Q: What are the two sequences?

A: The target is the flagellar protein FlbD from Lachnospiraceae, possibly just one domain: MIELIRLNGECLYVSYLQILSVEKIPETKVKLTTGDYYIVKNTLEDIEDQIKRFLHDVLLSGKVAVSDDGCE

The starting binder is a nanobody: QVQLVESGGGLVQAGGSLRLSCAASGYLSRNATMGWFRQAPGKEREGVAAMALILDIPLYADSVKGRFTISRDKGKNTVYLQMDSLKPEDTATYYCAALTLSGDGTLYYHWGQGTQVTVSS

Predicted starting complex, target first:
Amino acid sequence: MIELIRLNGECLYVSYLQILSVEKIPETKVKLTTGDYYIVKNTLEDIEDQIKRFLHDVLLSGKVAVSDDGCE
Amino acid sequence: QVQLVESGGGLVQAGGSLRLSCAASGYLSRNATMGWFRQAPGKEREGVAAMALILDIPLYADSVKGRFTISRDKGKNTVYLQMDSLKPEDTATYYCAALTLSGDGTLYYHWGQGTQVTVSS
């Protein structure tokens, strides 16, 4: 999960895979696959570090989740 | 639907180099993660390197840091794994994988067929 801090100080947790785009304007705008977006206090570097940590824990920590591709 | 095809495997002497390629055909979301896993006979499949495509974030297992480099070609849905300073313990079948999120929030791995890498001493 990625921790985002909205401008009002509220914490919001999103899955990395729900993030569609991240823009700097002049605060950080995070757009989700749902069509929602949030203006957050997080820097781009902070978001990148959180994504890196999450993916390292999920993909590289020694467990492998294997599932069938449900598409033909 | 996405299909992944690996290439570039082969036999190489220790200390040598290989470059693997993984071409994705079909639809792949720009926020997917693509990566490489490997599996030696009788062992569990393990993650080697990955790239989060949203920001081109590279990740490496500790065992390959400094020796392997993941990259991609944005004009093509292709990721590469440059493997340098190869060791016999790097011998395995290397699988390309894509991690995606389904509409119901389920995480899916899409796997390639695998390409064999053999490093002789």

Numbering runs sequentially along each chain, without an antibody scheme. All structures and binding effects here come from computation, not measurement.

Q: Where does the nanobody sit?

A: CDR1 hydrogen-bonds to the target's Y16, L17, I19 and L20. CDR2 lies against target L20 and the helical residues L44, E48, I51, K52 and L55. CDR3 touches target L17 and L59, and the framework reaches target V64.

Q: What does Y109F do? This CDR3 tyrosine rests on target L59.

A: It is predicted to be neutral and is not kept. Phenylalanine makes the same contact, so the hydroxyl seems dispensable here.

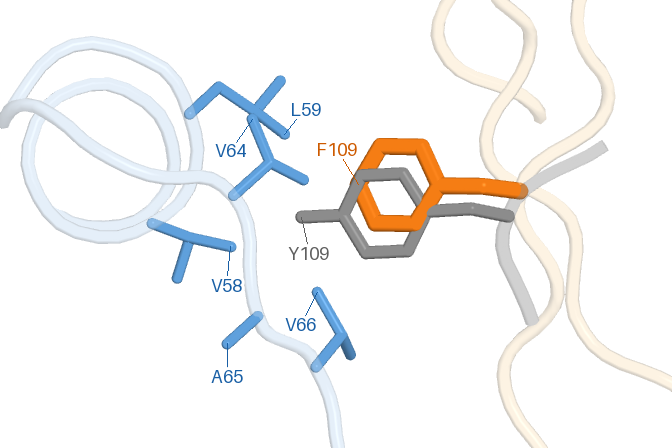
Y109F near target V58, L59 and V64, with the old side chain gray, the new one orange and target residues blue. These views use one predicted model apiece and draw its polar contacts as dashes; some don't hold up in repeat predictions, and the text doesn't count them.

Q: And I54L, where the CDR2 isoleucine touches target L20?

A: Predicted affinity is about the same, so the start remains the running best. Leucine meets target Y16 and I19 instead, while binder R30 loses target L20 and binder T33 loses its hydrogen bond to target Y16. The gains may offset the losses.

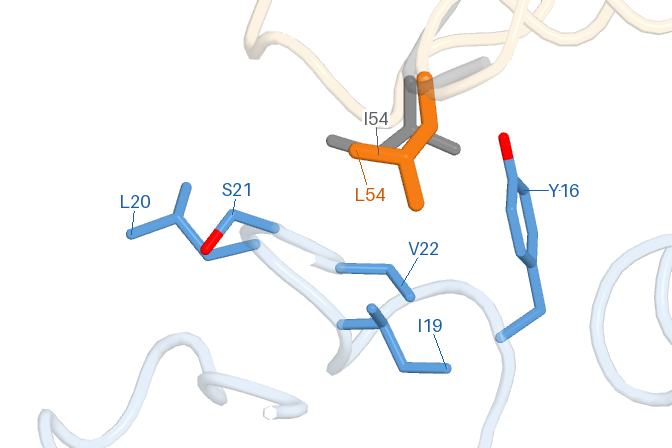
I54L beside target Y16, I19 and L20.

Q: What about I57V with P58T, in CDR2? The isoleucine lies against target E48, I51 and K52, and the proline grazes K52.

A: The pair is a predicted gain and becomes the running best. Both new residues keep the old contacts, which leaves the gain unexplained. A smaller side chain or freer backbone might seat the loop better, but neither swap can be credited alone.

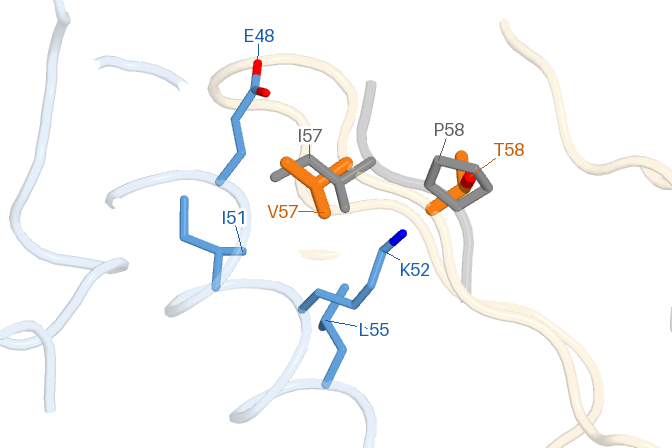
I57V and P58T with target E48, I51, K52 and L55.

Q: How does T100W fare? This CDR3 threonine has no lasting contact with the target.

A: It comes out neutral in the calculation and is set aside. Tryptophan finds no partner either. Elsewhere, binder A52 gains target L55 and binder I54 gains target Y16, while binder T33 loses its hydrogen bond.

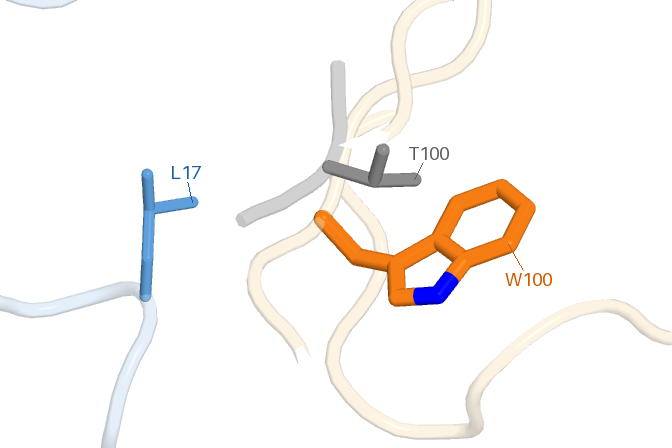
T100W near target L17.

Q: Suppose L55D and Y109N come together? Binder L55, in CDR2, touches target V22, L44 and E48, while Y109 now just brushes target V58.

A: That mutant is strongly disfavored by the calculation and is dropped. It has no reliable placement on the target. Aspartate would put a negative charge among nonpolar residues and beside target E48, a plausible cost, though asparagine may share the blame.

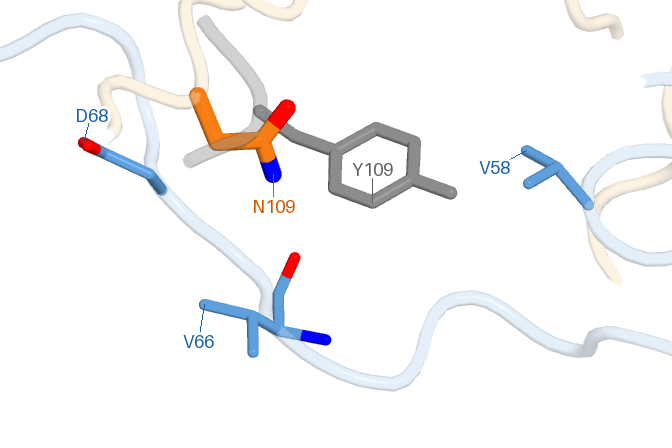
Y109N near target V58, V66 and D68, with the mutant overlaid on the earlier design's pose.

Q: What about R30W in CDR1? The arginine touches target L20 and hydrogen-bonds to its backbone.

A: The prediction is neutral, and arginine stays. Tryptophan keeps the contact without the hydrogen bond. Binder N31 trades its bond to target I19 for packing against L17, and binder I54 picks up target Y16 and I19, perhaps evening things out.

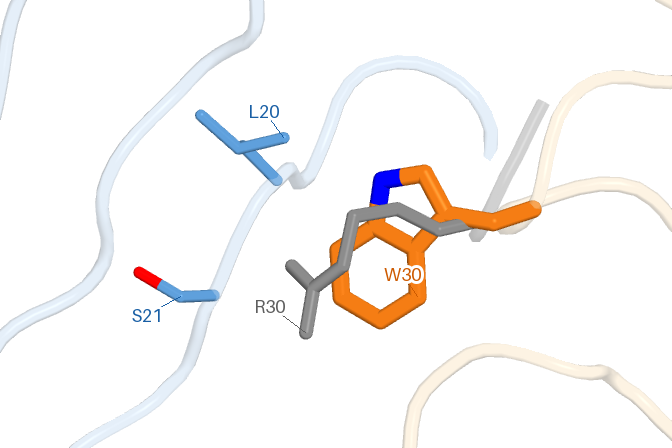
R30W beside target L20 and S21.

Q: And V57G? The binder's valine covers target E48, I51 and K52.

A: It is predicted to be deleterious, so valine remains. The model cannot settle on a pose. Glycine probably leaves that helical surface uncovered and loosens CDR2.

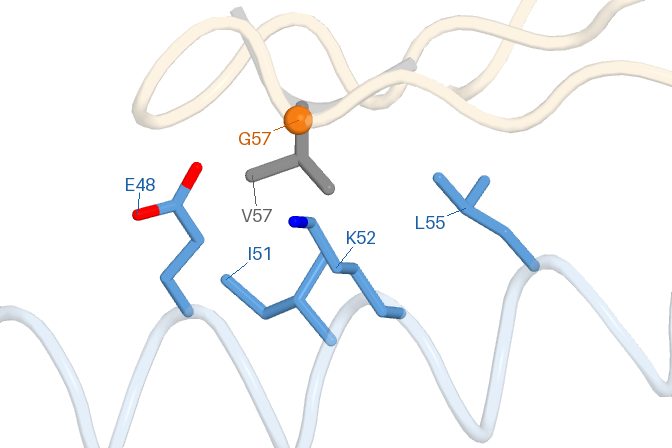
V57G facing target E48, I51, K52 and L55.

Q: What happens with T100V, at the CDR3 threonine that makes no steady contact?

A: Predicted affinity hardly moves, and the swap is not kept. Valine, like tryptophan, stays clear of the target, suggesting this position lies outside the interface.

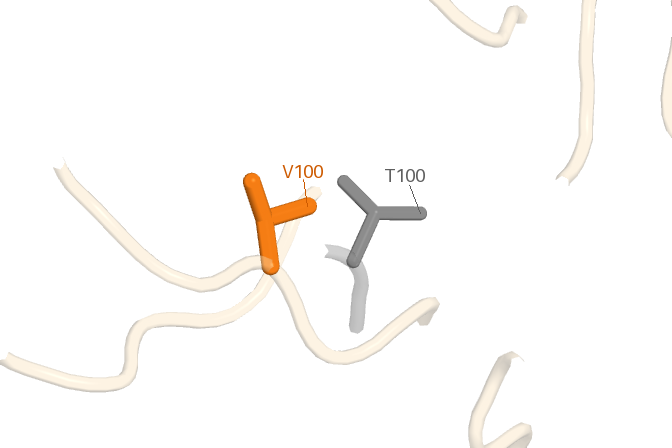
T100V, with no target residue close enough to draw.

Q: How about L59F in the binder's CDR2? The leucine meets target K52, L55, H56 and L59.

A: The calculation finds it neutral, so leucine stays. Phenylalanine keeps all but K52, and binder A52 gains target L55. This patch seems to accept either hydrophobic shape.

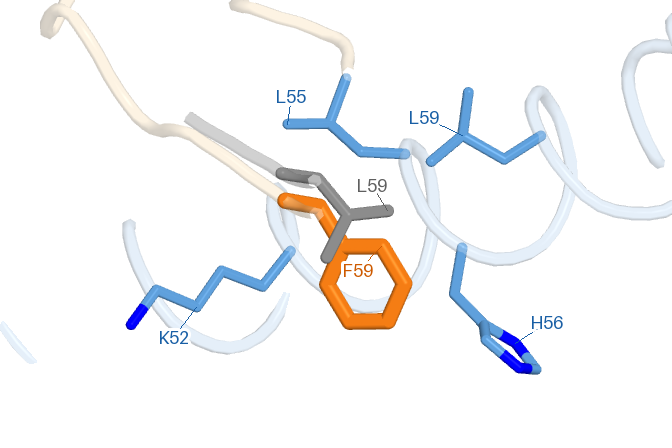
Binder L59F against target K52, L55, H56 and L59.

Q: And A52T, where the CDR2 alanine touches target Y16?

A: This too is predicted to be neutral and is left behind. Threonine still touches Y16, although binder N31 loses its bond to target I19 and binder L55 loses target E48. There is apparently room for a slightly larger residue.

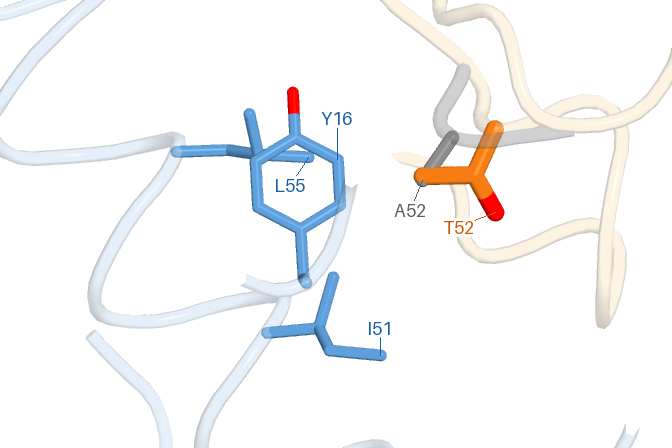
A52T with target Y16, I51 and L55.

Q: What does I54R do? In the running best, this isoleucine contacts target S21.

A: It is a predicted loss and is discarded. No dependable pose emerges. Since leucine is tolerated, a long, charged side chain may be a poor match for the largely nonpolar surroundings.

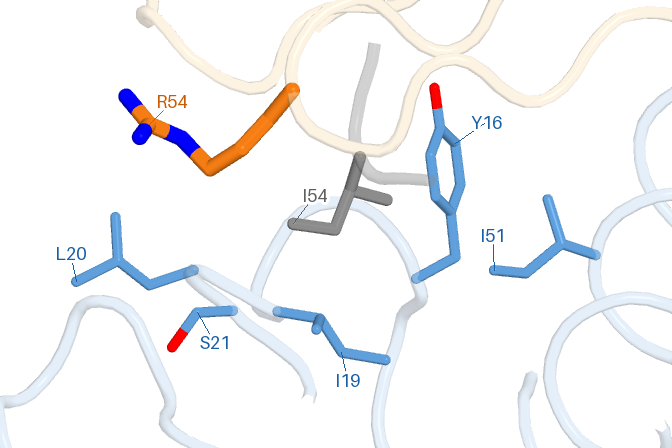
I54R near target Y16, I19, L20 and S21.

Q: What about Y109F on this background, where the tyrosine only skims target V58?

A: Again it is neutral in the prediction, and tyrosine stays. Phenylalanine leans on target V64 instead, seemingly an even exchange.

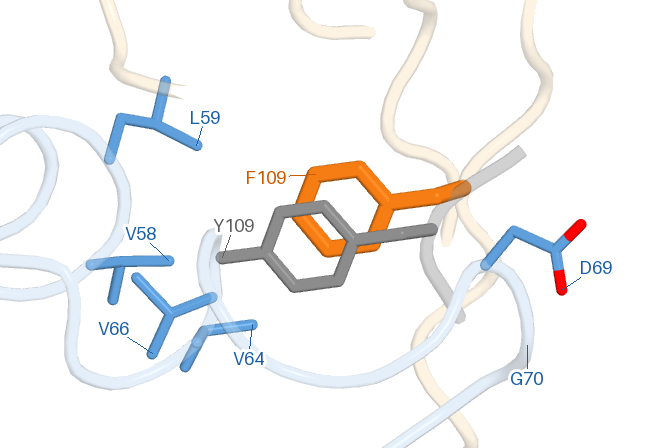
Y109F among target V58, L59, V64 and V66.

Q: And R30K, replacing the arginine that touches and hydrogen-bonds to target L20?

A: Predicted affinity is essentially unchanged, so it is not adopted. Lysine makes no steady contact, while binder A52 gains target L55. Together with tryptophan, this suggests the arginine's hydrogen bond contributes little.

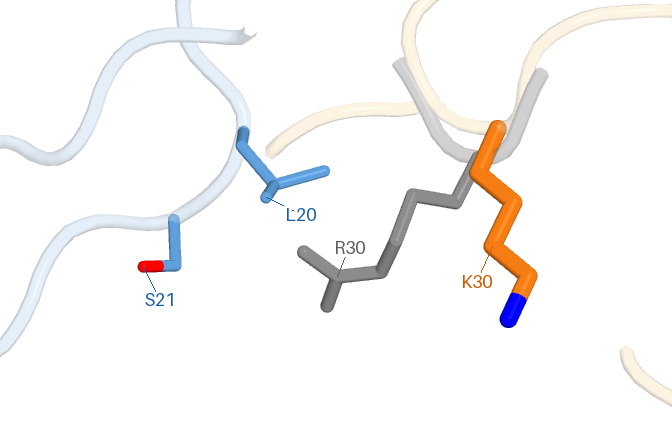
R30K near target L20 and S21.

Q: How does T33V fare? This CDR1 threonine hydrogen-bonds to target Y16.

A: It is a large predicted gain and becomes the running best. Valine nestles against target Y16 and L55. The backbones of binder N31 and L53 gain hydrogen bonds to Y16, and binder A52 reaches target L55. Exchanging a hydroxyl for a methyl preserves the shape, and probably suits this hydrophobic spot while letting the loops settle around the tyrosine.

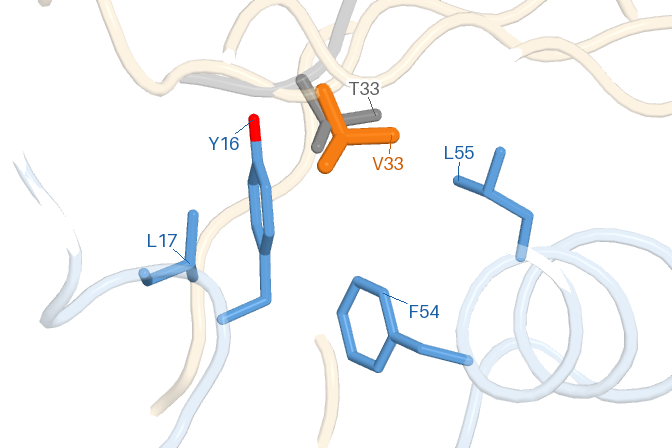
T33V with target Y16, L17, F54 and L55.

Q: What about I54F? The binder's isoleucine now touches target Y16 and hydrogen-bonds to it through its backbone.

A: Predicted affinity is much lower, and isoleucine stays. The ring keeps those interactions and adds target I19, S21 and V22. However, binder L55 loses target V22, and binder R30 and Y109 lose their bonds to the backbones of target L20 and V58. The extra bulk may displace its neighbors, so touching more need not help.

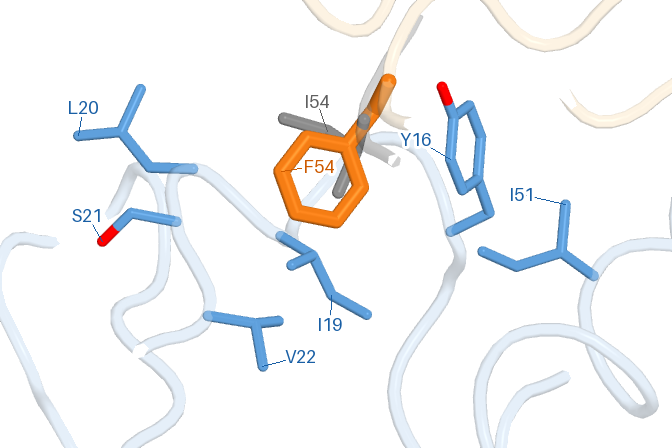
I54F among target Y16, I19, S21 and V22.

Q: And binder L55I? The leucine sits against target V22 and E48.

A: The calculation disfavors it, so it is dropped. Isoleucine touches target I51 instead. Binder L59 loses target L59, though binder F37 gains it and binder I54 gains target S21. Branching nearer the backbone probably fits this spot less well.

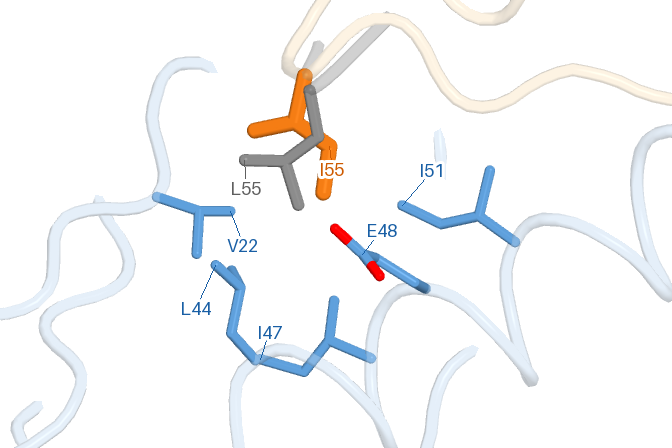
Binder L55I with target V22, E48 and I51.

Q: What does Y109W do? The tyrosine currently hydrogen-bonds to the backbone of target V58.

A: It is predicted to be beneficial and becomes the running best. Tryptophan keeps the bond and also lies against V58. Binder F37 gains target L59, binder I54 gains target I19, and binder L59 shifts from target L59 to L60. Binder R30 loses its hydrogen bond and binder V33 loses target L55. The indole offers both an NH donor and a broad face, which may explain an advantage phenylalanine does not show on earlier backgrounds.

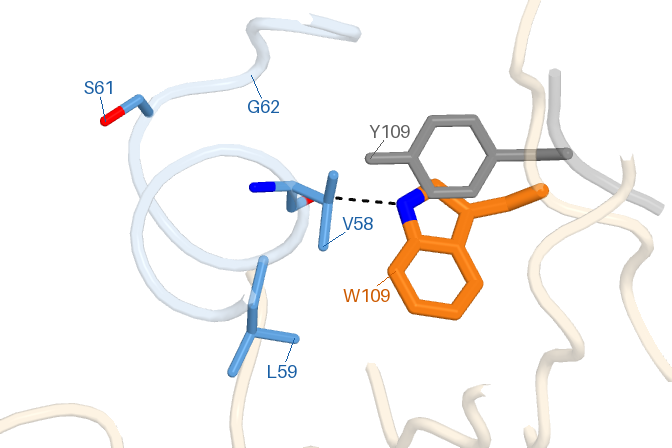
Y109W beside target V58, L59 and S61.

Q: How about binder L55Y, at the leucine touching target V22 and E48?

A: It is predicted to be strongly deleterious, and leucine remains. Tyrosine touches V22 and hydrogen-bonds to its backbone, and binder R30 and V33 recover what they had lost. But binder L53 loses its bond to target Y16, and binder L59 loses target K52 and L60. The larger ring may push CDR2 out of place.

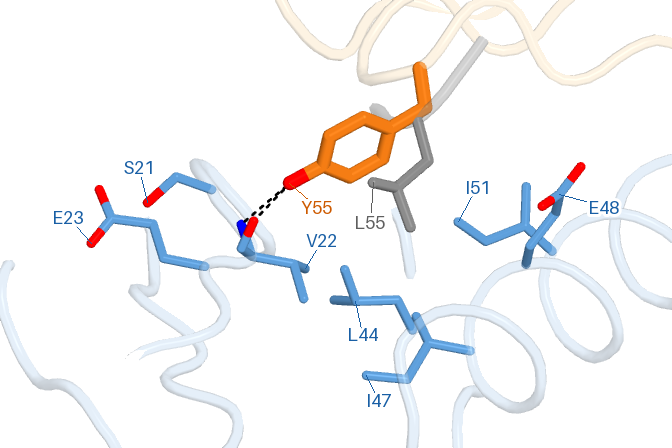
Binder L55Y near target V22, L44, E48 and I51.

Q: And N31F with A50R? N31, in CDR1, touches target Y16 and hydrogen-bonds to it and to the backbones of L17 and I19. A50, in CDR2, touches target L59.

A: Together they are a large predicted loss and are not kept. The mutant has no trustworthy pose. Phenylalanine cannot make asparagine's side-chain hydrogen bonds, and arginine brings bulk and charge against a leucine. Either or both could be responsible.

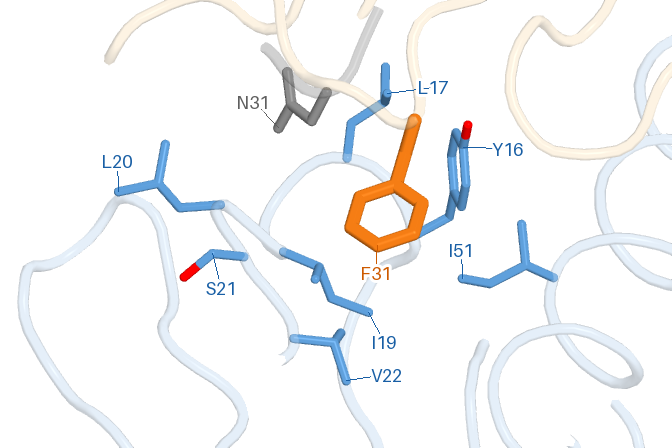
N31F near target Y16, L17 and I19.

Q: Which design is best overall?

A: The one carrying T33V, I57V, P58T and Y109W, with a confidently modelled interface and much higher predicted affinity than the start: QVQLVESGGGLVQAGGSLRLSCAASGYLSRNAVMGWFRQAPGKEREGVAAMALILDVTLYADSVKGRFTISRDKGKNTVYLQMDSLKPEDTATYYCAALTLSGDGTLYWHWGQGTQVTVSS

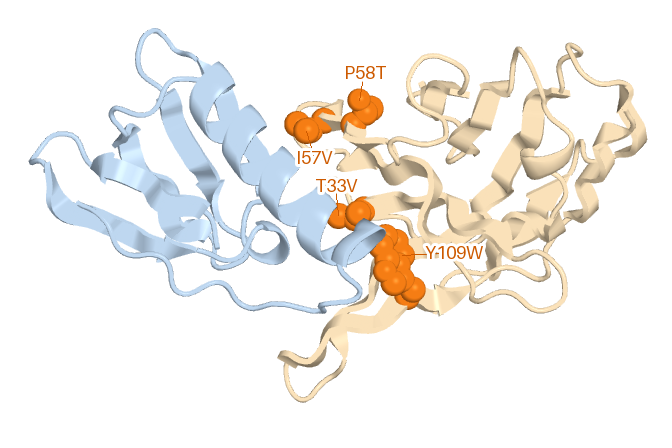
The final complex, target pale blue and binder pale orange, with side chains that differ from the start as orange spheres.

Q: So what does this target want from a binder?

A: The predictions favor a close, mostly hydrophobic fit around target Y16 and along the helical surface from E48 to L60. Around Y16, they favor valine at binder 33, a small residue at 52, and isoleucine or leucine at 54. Asparagine 31 and the backbone of 53 and 54 supply hydrogen bonds.

Along the helix, they favor leucine at binder 55, valine at 57 (introduced together with threonine 58), leucine or phenylalanine at 59, and tryptophan at 109 against target V58. Binder F37, A50, L99 and L107 complete the modelled surface, though none is changed alone. Binder positions 30 and 100 tolerate the swaps tried.

The calculations argue against arginine or phenylalanine at binder 54, isoleucine or tyrosine at 55, and glycine at 57. They also disfavor L55D with Y109N and N31F with A50R, known only as pairs. Added contacts appear to help only when the surrounding loops stay well seated.